A binder for this site on Gp172 faces a mixed chemical problem. Charged and nonpolar side chains lie close together across a helix, neighbouring strands and loops, and covering the greasy ones risks stripping water from the charged ones.

The target sequence is: MEENQIKLLLMNQRSEYLIGKVTELDEEPSILIEKCYEVTGEDTMIPFPKYSSQRDVFLTSENILSILDPTPKLLEIYNKL

The starting binder, a nanobody, is: EVQLVESGGGVVQPGGSLRLSCAASGFTLSDYAMYWYRQAAGIERELIASIFSNGYIEYADSVKGRFTISRDNSENTMYLQMNSLRAEDTGLYYCVKLDVEIPPGGGVKPSYHWGQGTLVTVSS

This is the structural model for those sequences.
């Protein structure tokens, strides 16, 4: 498994930070995030989205402000899932 | 069962060196983030060094350049090499393992396992 695919998404005009395996696609919605969690603290996360069992989510690129690397601690925790 | 056993503490003069060891059992040390914390009398515990499972290392500013964290995976042991020791380094030194809990309701949060500590005294 290549851990360099695990990213932190900073959402445009939203408060959620999302962590998961990110794949960029050729057509909109151009971002697939798999096994998605919302980061709720420096070392806490909850399944995302709320009220759905779906964890593989397509996002449009205009709704993403930035794609970042998670901190080493967040990555360590995510990889134990 | 998870066990962490610290050793190597003792009395040393300022400017001296000590090497602490943390022998781990019940898990593979290199699969987890591991930490060194210290606690001086009347002060909250201080995180001083971290080594993550992917090999990234972080230090507190108070020890950077003087202390070195390492691990020997064949011995399942983590080390803290402490050089240029100062009186303010006196305290109880703990080995700590990061784990995770999945509570009812599906969140993910940290769980920490602590050793009993080894005493380091830096005195003239």
């Amino acid at each position: 498994m290549e851990e360099n695919q695990i990213k932190l998404l900073l959402m445009n005009q939203r408060s959620e930070y999302l962590i998961g395996k990110v794949t960029e696609l050729d057509e909109e919605p151009s971002i697939l995030i798999e096994k998605c969690y919302e980061v709720t603290g420096e070392d806490t996360m909850i399944p995302f989205p709320k009220y759905s069992s779906q964890r593989d989510v397509f996002l449009t690129s205009e709704n993403i402000l930035s794609i970042l690397d998670p901190t080493p601690k967040l990555l360590e925790i995510y990889n134990k899932l | 069962e998870v066990q962490l056993v610290e050793s190597g503490g003792g009395v040393v003069q300022p400017g001296g060196s000590l090497r602490l060891s943390c022998a781990a059992s019940g898990f593979t040390l290199s699969d987890y983030a591991m930490y060194w914390y210290r606690q001086a009398a009347g002060i909250e515990r201080e995180l001083i060094a971290s080594i993550f499972s992917n090999g990234y290392i972080e230090y507190a500013d108070s020890v950077k350049g003087r202390f070195t964290i390492s691990r020997d995976n064949s011995e399942n042991t983590m080390y803290l090499q402490m050089n240029s020791l100062r009186a303010e380094d006196t305290g109880l030194y703990y080995c700590v393992k990061l784990d995770v809990e999945i509570p009812p309701g599906g969140g993910v949060k940290p769980s920490y396992h602590w050793g009993q500590g080894t005493l380091v005294t830096v005195s003239s």

Residues are numbered sequentially along each chain, without an antibody numbering scheme. Every structure and outcome here reflects a computational prediction of the interface, and none is a laboratory measurement. Each design makes one mutation in the reference, the best binder so far.

Q: Binder A33 in CDR1 rests against target E76 and hydrogen-bonds to it through the backbone. Is A33Y worth making?

A: Probably not; binding is predicted to fall sharply. The design cannot be placed reliably on the target, so its contacts are unknown. A position this close to the helix may have no room for a ring.

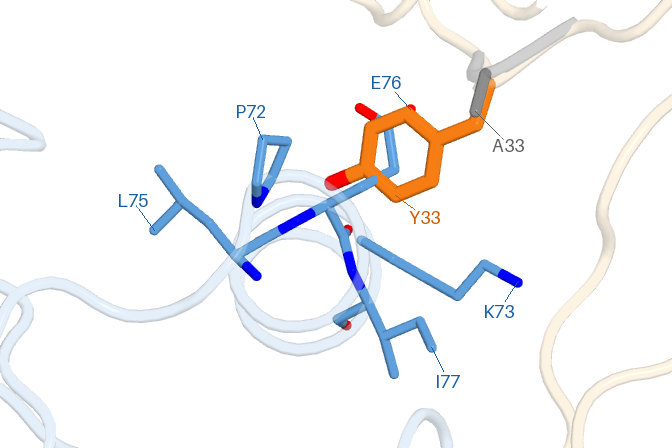
A33Y is overlaid on the reference pose near target P72, K73, L75, E76 and I77, with the old side chain gray, the new one orange and target residues blue. Each close-up shows one of several predicted models, with close polar atoms joined by dashes; the description keeps to bonds found in a majority of the models.

Q: P110 in CDR3 lies against target D43. True or false: with P110H, the binder no longer binds as well as the reference.

A: True, it is predicted to bind far less well. Again no dependable bound arrangement emerges. Histidine may be too bulky for this spot.

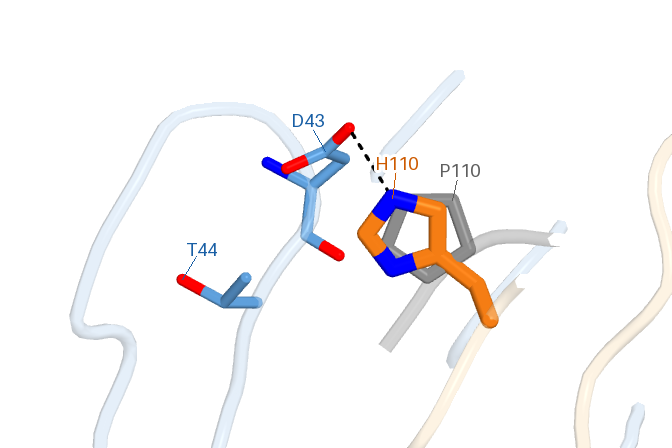
P110H is shown with target D43 and T44.

Q: F52 in CDR2 covers target P72 and K73. How would F52Y change the interaction?

A: It would strengthen it, according to the prediction, and this design becomes the reference. Tyrosine covers the same two residues. Its hydroxyl may suit the polar surroundings, but no new contact explains the gain.

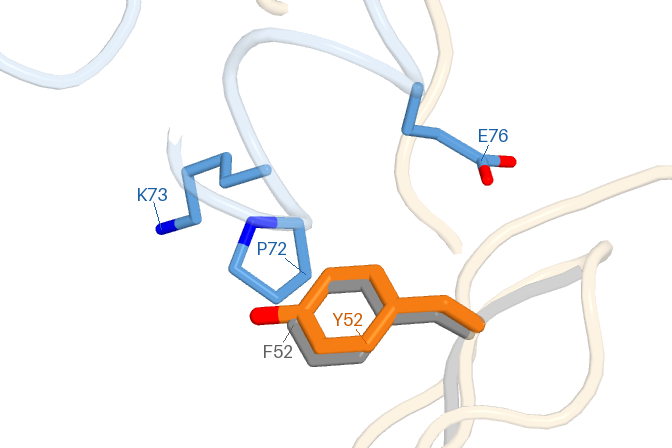
F52Y is shown with target P72, K73 and E76.

Q: D31 in CDR1 makes a backbone hydrogen bond to target K80. In which direction does D31G push binding?

A: Nowhere; predicted binding stays put, and the reference keeps D31. Glycine makes the same bond, which suggests that the acidic side chain adds little.

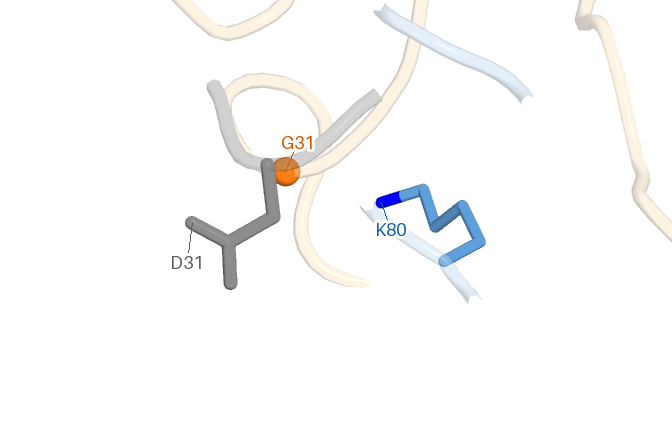
D31G appears beside target K80.

Q: V100 in CDR3 nestles against target I77 and K80. Would V100I hurt the binder's grip?

A: No, binding should hold steady in the model, and the reference is unchanged. Isoleucine keeps both partners, so an extra carbon seems tolerable. Elsewhere, binder V108 trades target Y37 for I77, and binder P110 picks up target T44.

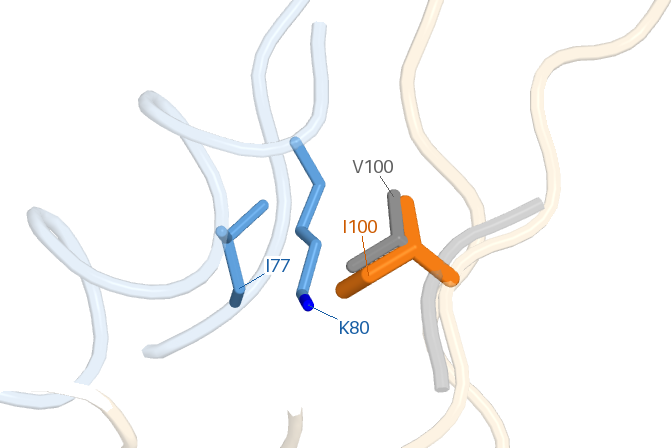
V100I is shown with target I77 and K80.

Q: G106 in CDR3 only grazes target Y37 and P47. Will the target be bound less tightly after G106V?

A: No, about equally tightly by prediction, so G106 stays. Valine merely brushes target P47, probably burying too little of its nonpolar surface to matter.

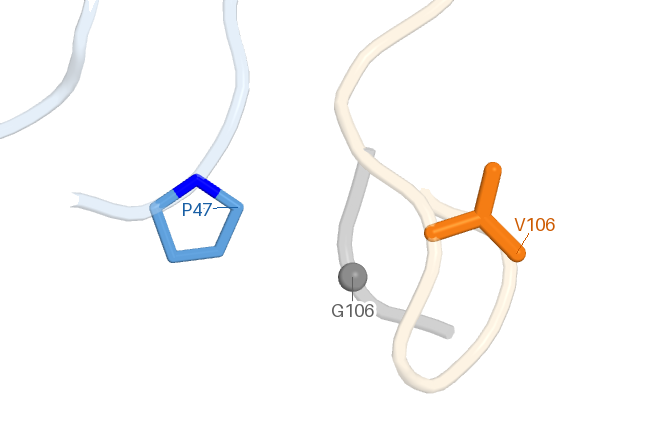
G106V appears beside target P47.

Q: I102 in CDR3 makes glancing contact with target L81. Is I102N worth trying?

A: Not for binding; no change is expected, and I102 remains. Asparagine sits more fully against target L81, but a polar amide presumably gains little from touching leucine.

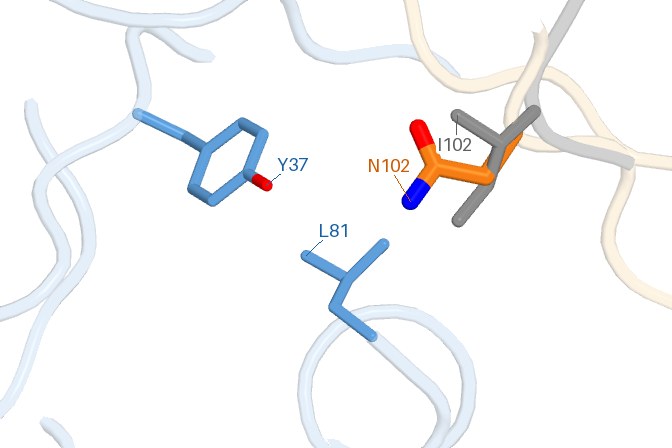
I102N is shown with target Y37 and L81.

Q: Y32 in CDR1 leans on target K80. True or false: with Y32R, the binder holds the target less well than the reference does.

A: True, predicted binding is weaker, and the mutation is dropped. Arginine puts a positive charge near target K80, while binder Y35 gains contact with target K73. Repulsion or the missing ring may cost something in this particular reference.

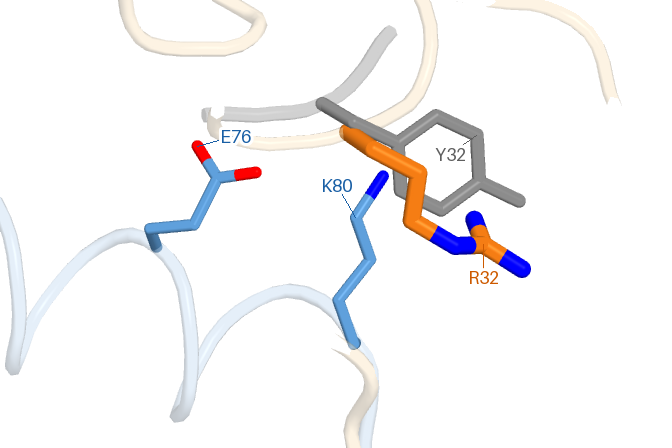
Y32R is shown with target E76 and K80.

Q: Binder P110 still rests on target D43. How would P110A change the interaction?

A: It is predicted to strengthen it, and P110A joins F52Y in the reference. Alanine still touches target D43 and adds a hydrogen bond between their backbones. Proline lacks a backbone NH and restricts the chain, so a small ordinary residue plausibly allows this pairing without the bulk of histidine. Binder L98 also meets target E76, while binder V108 leaves target Y37.

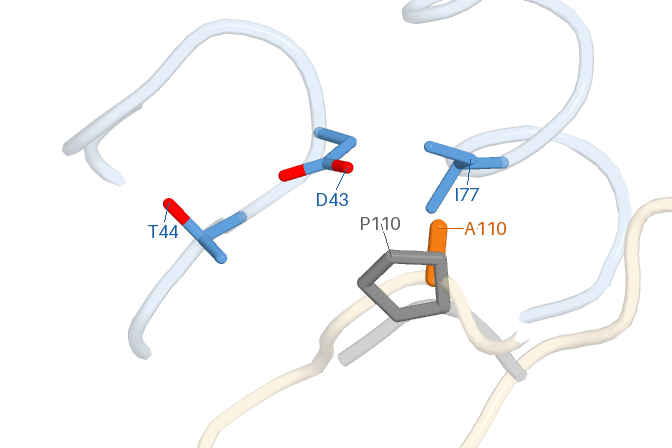
P110A is shown with target D43, T44 and I77.

Q: V108 in CDR3 touches target M45, I77 and L81, and its backbone hydrogen-bonds to that of M45. In which direction does V108M push binding?

A: Neither way in the model, so the reference stands. Methionine keeps all those contacts and also reaches target Y37 and Y78. The cost of ordering a long, flexible side chain may offset the extra nonpolar contact.

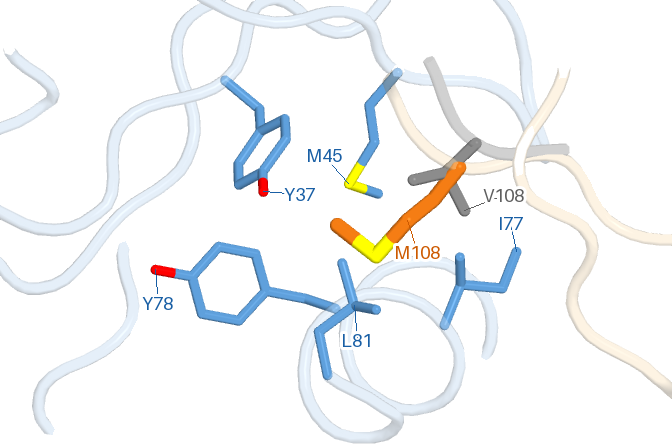
V108M appears among target Y37, M45, I77, Y78 and L81.

Q: Would V108G, which removes the side chain lying against target M45, I77 and L81, hurt the binder's grip?

A: No, it is predicted to improve it, and V108G is carried forward. The backbone bond to target M45 survives, and binder I102 now settles against target L81. Since methionine's extra contacts bring no gain, the backbone seems to matter most here, and glycine may let the loop fit with less strain.

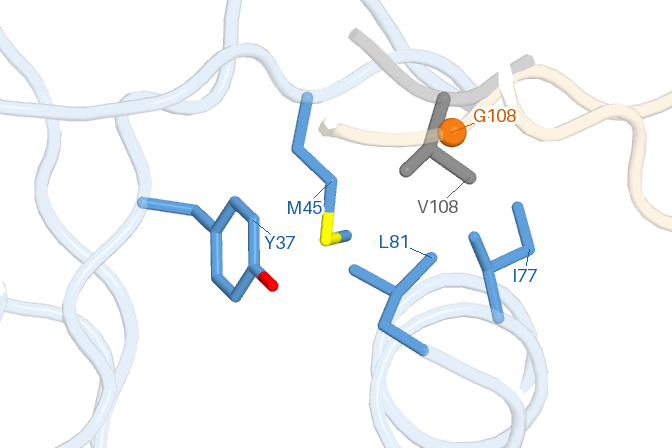
V108G appears among target Y37, M45, I77 and L81.

Q: With A110 and G108 now in the binder, Y32 still leans on target K80. Will the target be bound less tightly after Y32R in this setting?

A: No, about equally tightly in the prediction, and Y32 is retained. Arginine again sits near the positive target K80, so that proximity alone cannot explain the earlier loss. Perhaps the revised CDR3 makes the interface more forgiving.

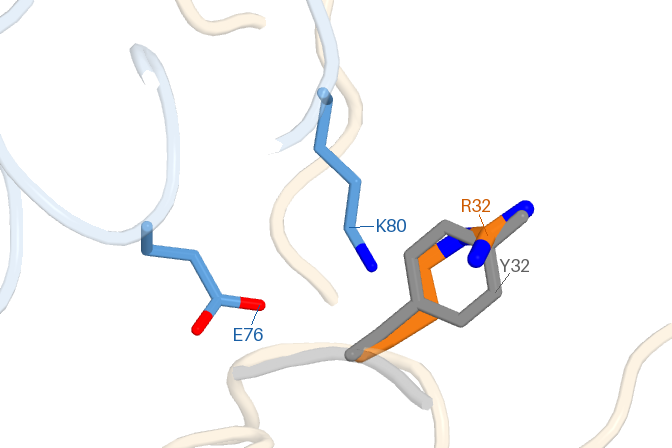
Y32R appears beside target E76 and K80.

Q: Binder A110 touches target D43 and pairs with its backbone. Is A110R worth making?

A: Probably not; a large drop in binding is predicted, and alanine stays. Arginine keeps both interactions and even forms a salt bridge with target D43, but it also approaches the positive target K73, and binder I102 loses its hold on target L81. Repulsion and bulk may outweigh the bridge, and bulk would also fit the result with histidine.

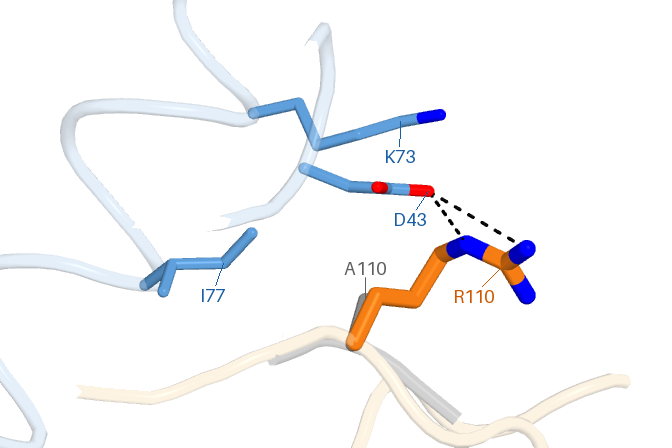
A110R is shown with target D43, K73 and I77.

Q: True or false: with Y32K replacing the ring that rests on target K80, the binder no longer matches the reference.

A: False; it is expected to bind about as well, and the reference is kept. Lysine gives up the contact with target K80 and only skims target E76. The ring therefore appears dispensable in this background.

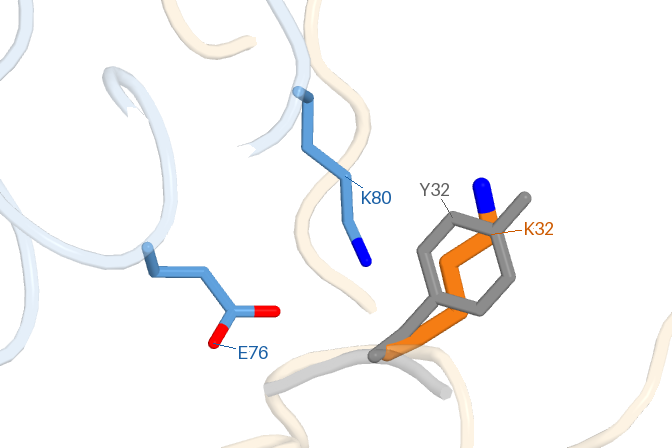
Y32K is shown with target E76 and K80.

Q: Binder Y52 now covers target P72, K73 and E76. How would the reversal Y52F change the interaction?

A: It likely wouldn't change predicted binding, and Y52 stays. Phenylalanine keeps target P72 and K73 but loses E76. The hydroxyl's earlier advantage seems to depend on the rest of the binder.

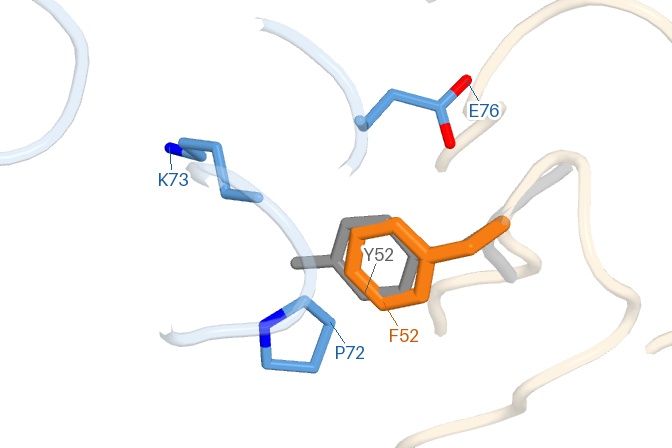
Y52F is shown with target P72, K73 and E76.

Q: Binder V100 still sits against target I77 and K80. In which direction does V100P push binding?

A: Steeply downward in the prediction, so valine remains. Proline touches the same residues, leaving the loss unexplained by contacts. Because isoleucine is tolerated, proline's constrained backbone or missing NH may be disturbing the shape of CDR3.

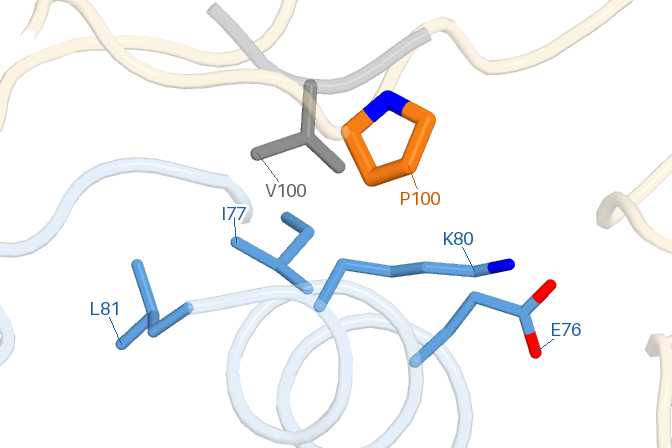
V100P appears among target E76, I77, K80 and L81.

Q: G107 in CDR3 lightly brushes target Y37, M45, I46, P47 and L81. Would G107I hurt the binder's grip?

A: Yes, it is predicted to weaken binding, and it is not kept. Isoleucine presses on target I46, but binder K109 loses contact with target T44. A branched side chain may shift a stretch of loop that glycine lets lie close to the strand.

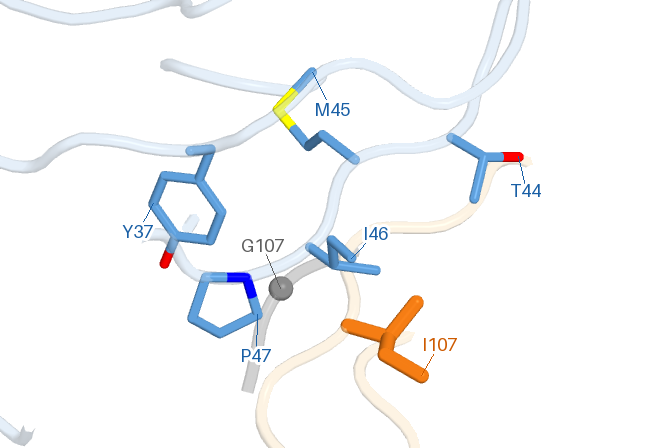
G107I appears among target Y37, T44, M45, I46 and P47.

The best design overall carries F52Y, V108G and P110A. It is predicted to bind far better than the starting nanobody, although confidence in its modelled interface is only moderate.

Its sequence is: EVQLVESGGGVVQPGGSLRLSCAASGFTLSDYAMYWYRQAAGIERELIASIYSNGYIEYADSVKGRFTISRDNSENTMYLQMNSLRAEDTGLYYCVKLDVEIPPGGGGKASYHWGQGTLVTVSS

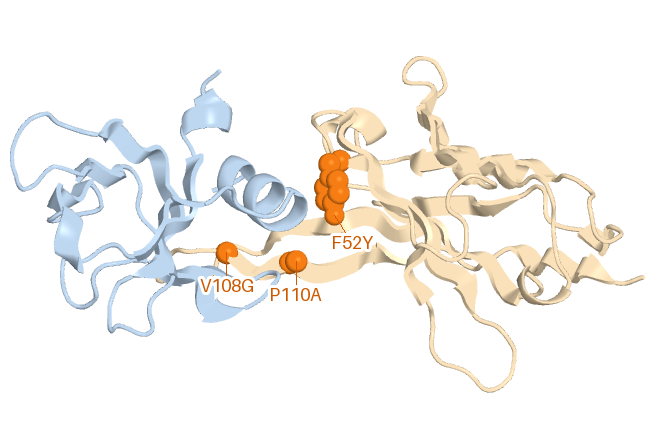
The whole final complex shows the target in pale blue and the binder in pale orange, with side chains that differ from the start as orange spheres.

The predictions favor a binder that holds this target in two ways. Along the target helix, binder Y52 and Y56 cover target P72, binder A33 and S53 hydrogen-bond to target E76, and binder D31, Y32 and V100 meet target K80. Position 52 does well with an aromatic ring, tyrosine being at least as good as phenylalanine. Position 33 prefers alanine to a large ring, and position 100 accepts valine or isoleucine. Positions 31, 102 and 106 tolerate the mutations tried, while a positive charge at 32 is neutral at best.

Along target D43 to M45, the predictions favor backbone hydrogen bonds from a CDR3 with small residues: glycine at 108 and alanine at 110 make the bonds, with glycine at 107 alongside. They argue against bulk at binder positions 33, 107 and 110, against proline at 100, and against assuming that an added contact, even a salt bridge, means a better design.